# Fitting a minibinder to an NlpE-like domain

How does a small helical protein grip a surface where aromatic rings lie among acidic and amide side chains, many of them on loops? Covering the rings sheds water favorably, but covering a polar group is costly unless the binder supplies a new partner for it. This is the problem posed by our site on the NlpE C-terminal OB domain-containing protein from Agarivorans. All structures and binding effects described here are inferred by computation, and none has been measured.

Target sequence: MIKLSATAMLIGSVLSLTACGEKPKVYSGRFIFGHEVREFIPCGRSALWWQADQDRVADLIEFYQLNTTEPYQAIYVQAEAKLLPAATDGYAQDYPAVLRLDKILDWQQAVPDSCNAPSS

Starting binder, 88 residues: SRKARMRAGRAAVKAMSREEQRALKEEVGRVLAPMGEDALRRARARRRGESPSSASSSAPAGLSPAERKVVFVLLQLYWLLEQQLEQQ

Folding the sequences together gives this model.
């Protein structure tokens, strides 16, 4: 839990002229990785393009590669992430926003029933 | 095992020059391109509310089990190359 004083909120507002919603949030969803495909599908919501620094996702990608059995198979991931504006070029521009994964909190091969979204 | 293969692949990629890494990434990407296009086509259809099928798998249709394993190995290699080149 982050304590925010009135002064900190005012300073944050002035410094964040275009990004006042950059606080990290926890996202749970389906994670897909492949050639030109980086999808994160929050439970019950539309797919997003994910991005991350290599060191933040190295272990997750290793797990994904070792434990999936089909190309582009989804696994379940929980991550601390920030929602960014949609990309302006590349394959990522086909998504409504970019999800920057800052810290991977948990993963598992099976997607829970509570997260199976009608995202077909 | 896949774990041992992944560790060996990581080491092999690090030993390559940047020129070799780029050339191999390009070649592997060329082999994978049809698969990536299919996946993107499905993602775009989902965003538009189109559902070409209720299938839970996004794997390309028509691949044999052996072909799917080759695709997995190539995807692992492509990722390792991309990671190495991004460390610049």

The starting design has no reliably predicted position on the target. Each variant is made from, and compared with, the best design so far, called the baseline.

## 1. L32K

L32K, in the binder's second helix, comes out behind in the prediction. It trades a hydrophobic side chain for a charged one, but neither version docks convincingly, so contacts cannot explain the result. Leu32 stays.

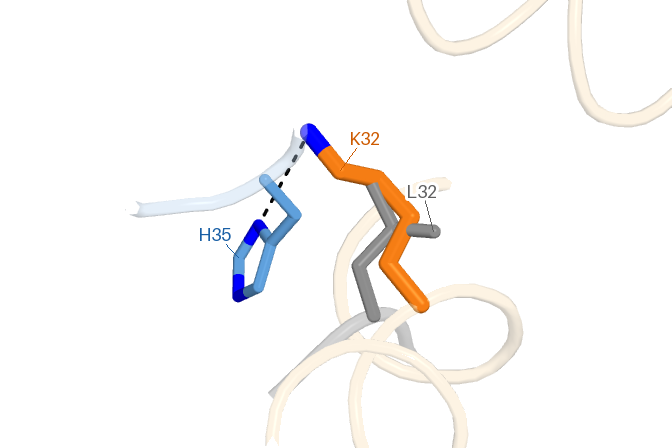
L32K near target His35, with the old side chain in gray, the new one in orange and target residues in blue. Only one of the repeated predictions is pictured each time, with dashes for its possible hydrogen bonds; the text counts only contacts that most of the models share.

## 2. S58M

With S58M, in a binder loop, predicted binding is essentially unchanged. Methionine offers more nonpolar surface than serine, yet the placement of the binder remains uncertain, and the change is dropped.

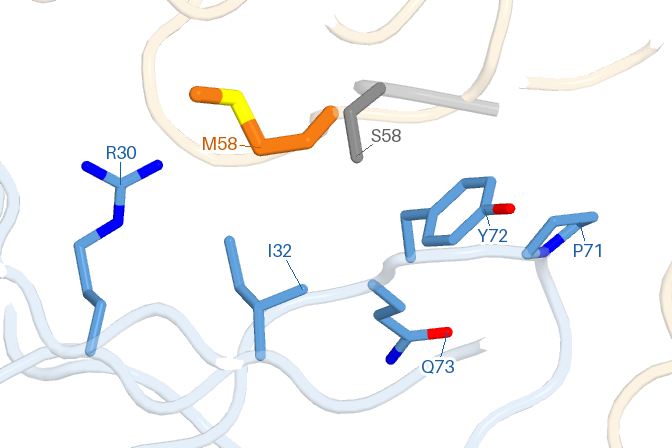
S58M with target Arg30, Ile32, Pro71, Tyr72 and Gln73.

## 3. L40K

L40K, in the second helix, is predicted to be helpful. The binder now adopts a credible pose, with its Lys40 lying against target Tyr91. Lysine's hydrocarbon stem can cover a ring while its charged tip stays in water, which may suit this acidic neighborhood better than leucine does. Lys40 joins the baseline.

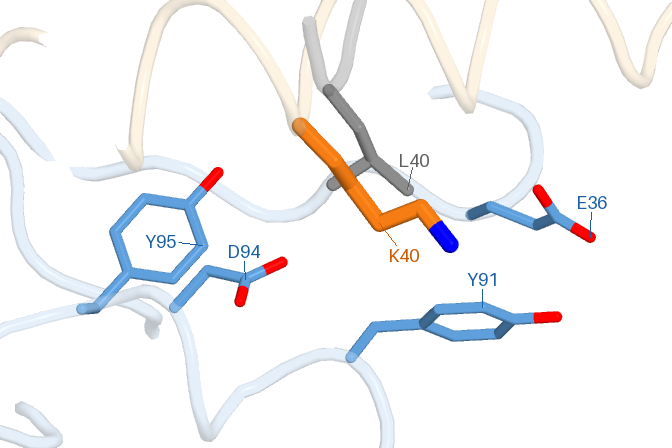
L40K with target Glu36, Tyr91, Asp94 and Tyr95.

## 4. L75W

L75W, in the third helix, ranks higher. The leucine touches target Gly34, His35, Pro71 and Tyr72; the tryptophan gives up the last two and spreads across Phe33, Gly34 and His35. Glycine has no side chain, so it plausibly leaves room for a broad, flat ring to settle against the backbone. Binder Lys40 also gains a salt bridge to target Glu36. Trp75 is carried forward.

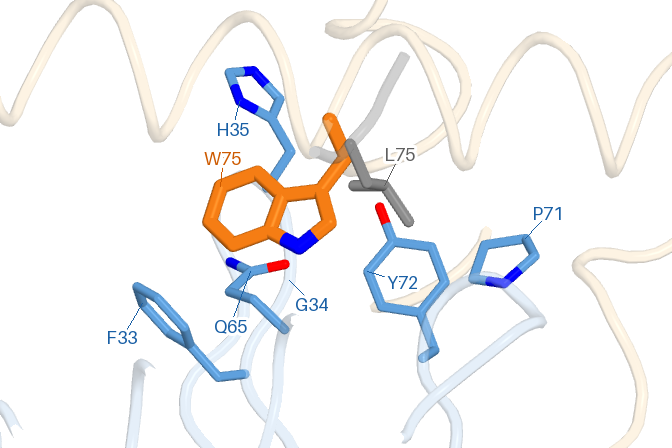
L75W with target Phe33, Gly34, His35, Gln65, Pro71 and Tyr72.

## 5. L32F

L32F is predicted to be severely damaging. In the baseline, binder Leu32 rests against target His35; with phenylalanine there, the model no longer finds a dependable pose. Since lysine also fared worse, the position seems to need leucine's particular size and greasy character, whether for the interface or for the binder's own fold. Leu32 is retained.

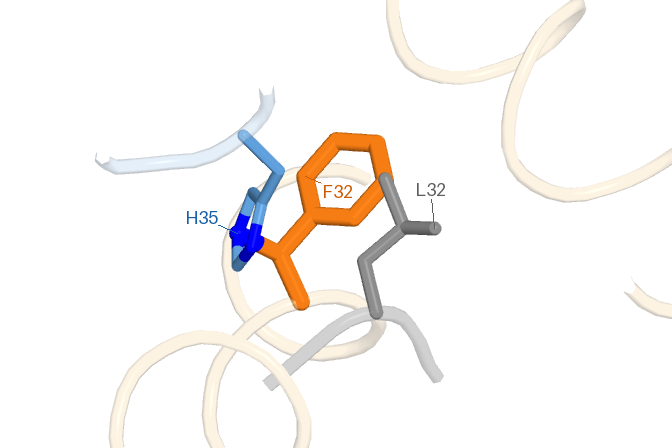
L32F beside target His35.

## 6. W79M

Predicted binding is reduced by W79M, in the third helix. Tryptophan covers target Phe33, Ile61 and Gln65, whereas methionine exchanges Ile61 for Tyr64, and the pose shifts. Binder Arg2 gains contact with target Leu66, and binder Met35 and Trp75 with target Pro71. However, binder Pro60 leaves target Tyr72, and binder Arg68 loses both target Pro71 and its salt bridge to Glu70. The rigid indole may hold the helix in a way that a flexible chain cannot. Trp79 remains.

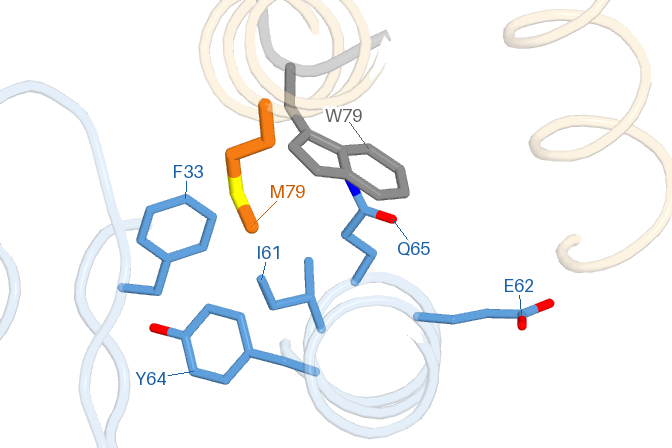
W79M with target Phe33, Ile61, Glu62, Tyr64 and Gln65.

## 7. W75I

W75I ranks far lower. The indole's packing against target Phe33, Gly34 and His35 gives way to a complex that cannot be placed with confidence. Isoleucine is hydrophobic, but it is smaller and branches close to the backbone, so it probably cannot span the same surface. The baseline keeps Trp75.

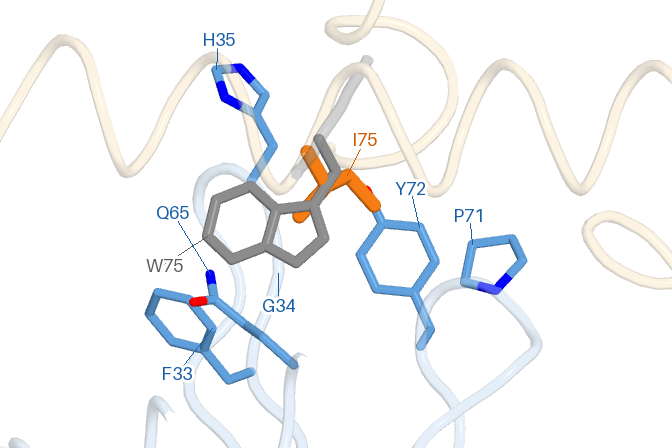
W75I with target Phe33, Gly34, His35 and neighboring residues.

## 8. W75H

W75H comes out far behind in the prediction. Histidine preserves a flat ring, though a smaller and more polar one, and again no trustworthy pose emerges. Together with leucine and isoleucine, this suggests that neither greasiness nor aromaticity alone matches tryptophan's broad cover of target Phe33 through His35. The change is discarded.

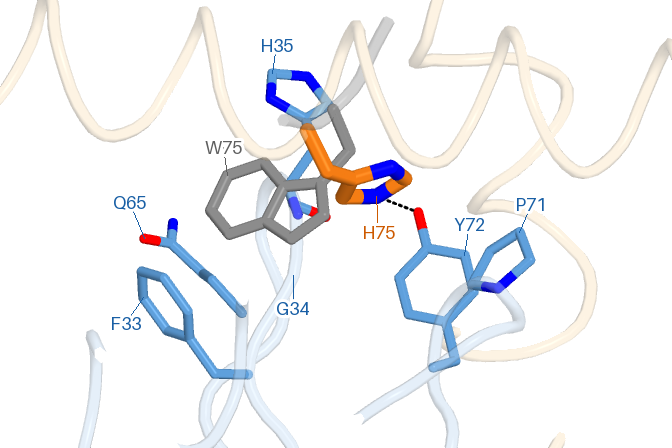
W75H with target Phe33, Gly34, His35 and neighboring residues.

## 9. F72Q

F72Q, in the third helix, is predicted to be advantageous. Phenylalanine lies along the target loop from Thr68 to Pro71. Glutamine still packs against Thr69 and Glu70, and it hydrogen-bonds to Thr68, which is likely a better match for so polar a stretch. Elsewhere, binder Trp75 gains packing and a hydrogen bond with target Gln65, and binder Arg2 leans on target Leu66, so the benefit may be partly indirect. Gln72 enters the baseline.

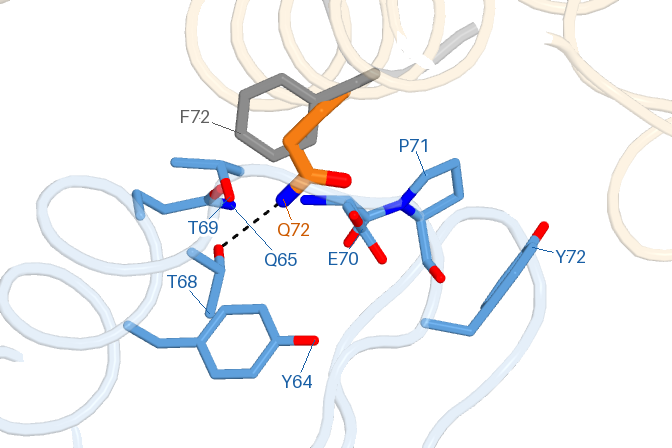
F72Q with target Gln65 and the loop from Thr68 to Tyr72.

## 10. R2Q

R2Q, in the first helix, is predicted to be harmless. Arginine packs against target Leu66 and hydrogen-bonds to its backbone. Glutamine loses the packing but bonds to the backbone of Gln65, Leu66 and Thr68. The exchange appears roughly even, a reminder that extra hydrogen bonds often just replace bonds to water. Arg2 stays.

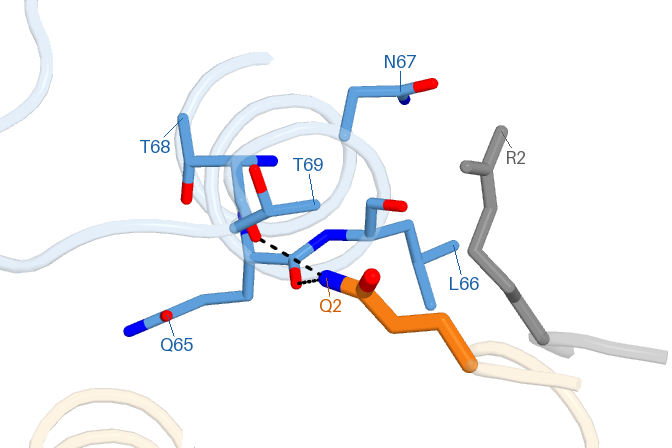
R2Q with the target stretch from Gln65 to Thr69.

## 11. A55V

A55V, in a binder loop, ranks about level with the baseline. Neither alanine nor valine makes lasting contact with the target, so the added nonpolar surface has nothing there to cover. It is not adopted.

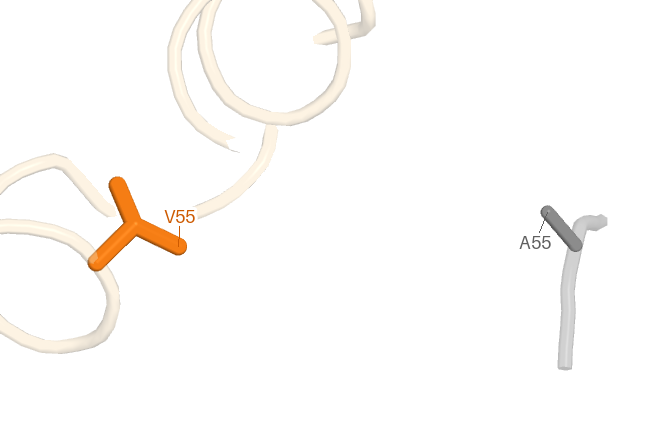
A55V, with the old binder superimposed on the new pose and no target residue near enough to draw.

## 12. M6L

The prediction is that M6L, in the first helix, is tolerated. Methionine touches target Gln65 and Leu66, while leucine reaches only Leu66, and binder Trp75 also loses its packing with Gln65. These contacts with Gln65 seem to contribute little. With nothing gained, Met6 is kept.

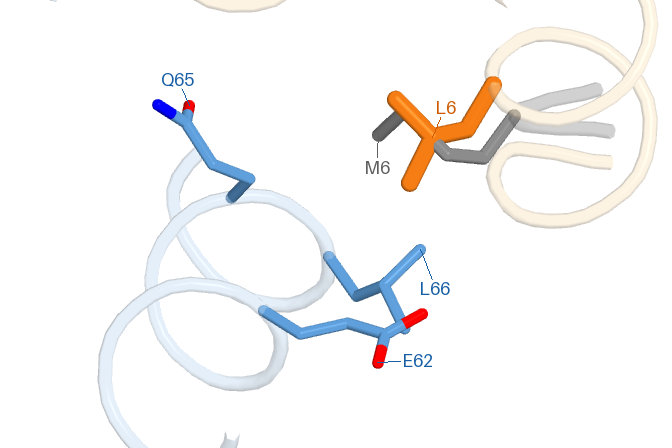
M6L with target Glu62, Gln65 and Leu66.

## 13. S58L

S58L improves predicted binding. Serine in this binder loop has no persistent partner, whereas leucine packs against target Tyr72. Binder Lys40 also adds packing with target Glu36, although the backbone hydrogen bond from binder Gly36 to target Tyr72 disappears, as does binder Trp75's packing with target Gln65.

Covering the tyrosine ring is a plausible source of the gain. Methionine made no difference here, but it was tried before the binder had a settled pose, so the two cannot be compared directly. Leu58 becomes part of the baseline.

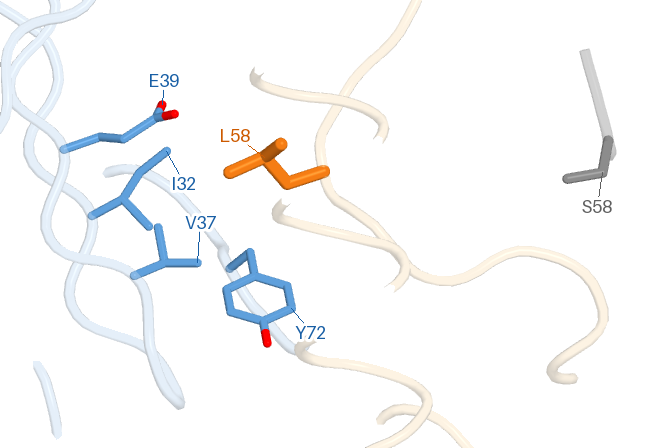
S58L with target Ile32, Val37, Glu39 and Tyr72, the old binder superimposed on the new pose.

## 14. R2K

R2K leaves predicted binding much as it is. Arginine's hydrogen bond to the backbone of target Leu66 is replaced by lysine's packing on Leu66 and a hydrogen bond to Asn67. As the glutamine variant also suggests, this edge of the site accepts several long polar side chains. The baseline retains Arg2.

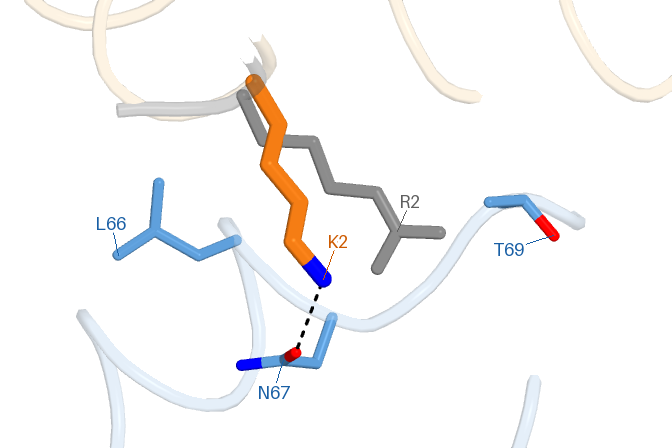
R2K with target Leu66, Asn67 and Thr69.

## 15. G29N

G29N, in the second helix, comes out even in the prediction. Glycine only grazes target His35, while asparagine hydrogen-bonds to it. The cost of stripping water from both partners may cancel the new bond's value. Gly29 is left in place.

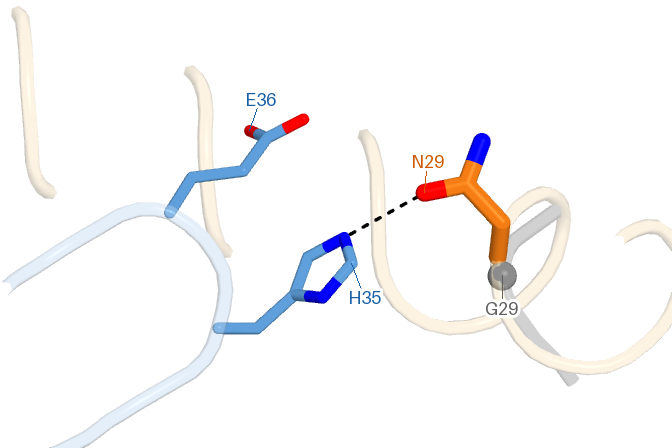
G29N with target His35 and Glu36.

## 16. Y78F

Y78F, in the third helix, ranks neither higher nor lower. Both rings pack against target His35, which implies that the tyrosine hydroxyl adds little. Tyr78 stays.

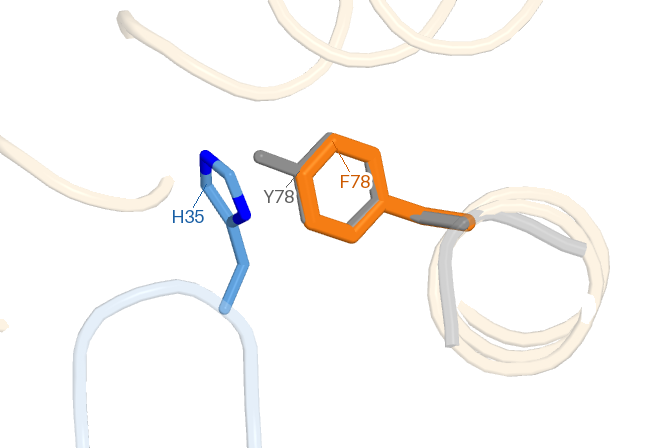
Y78F beside target His35.

## 17. R47H

R47H, in the second helix, is predicted to be neutral. Arginine lies against target Tyr95, while histidine touches the flanking Asp94 and Pro96 instead. One patch of packing apparently substitutes for another, and a full positive charge seems unnecessary here. The change is not carried forward.

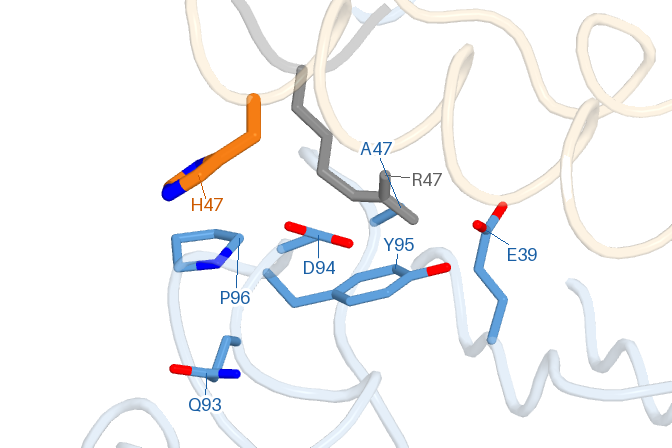
R47H with target Asp94, Tyr95, Pro96 and nearby residues.

## The resulting design

The best design combines L40K, S58L, F72Q and L75W. It ranks far higher than the start, and its interface is predicted with confidence.

Final binder: SRKARMRAGRAAVKAMSREEQRALKEEVGRVLAPMGEDAKRRARARRRGESPSSASSLAPAGLSPAERKVVQVLWQLYWLLEQQLEQQ

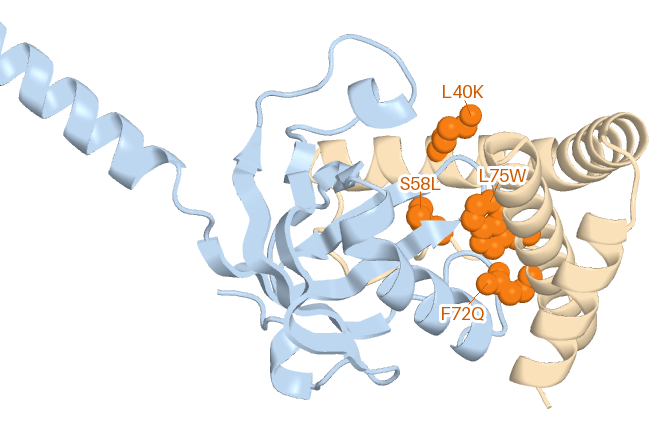
The whole final complex, with the target in pale blue, the binder in pale orange and side chains that differ from the start as orange spheres.

## What this target wants

The predictions favor large aromatic side chains on the binder's third helix. Trp75 covers target Phe33, Gly34 and His35 and hydrogen-bonds to the Phe33 backbone, while Trp79 covers Phe33, Ile61 and Gln65. Target His35 is also flanked by binder Leu32, which outperforms both replacements tried, and by binder position 78, where tyrosine or phenylalanine serves.

Along the target loop from Thr68 to Tyr72, the preferred chemistry varies. Binder Gln72 supplies an amide for the polar threonine end, and binder Leu58 supplies nonpolar cover for the tyrosine, alongside binder Met35 and Ala39.

Near the target's acids, the models favor a long, basic side chain at binder position 40, where lysine pairs with Glu36 and packs on Tyr91. Binder Arg10, Arg44 and Arg46 form salt bridges with target Glu62, Asp94 and Glu39, respectively, though their importance is untested. So is the possible repulsion between binder Glu37 and target Glu36.

Binder positions 2, 6, 29, 47 and 55 accept the substitutions tried without predicted gain. The predictions argue against shrinking either tryptophan, putting lysine or phenylalanine at position 32, or restoring the hydrophobic residues at positions 40 and 72.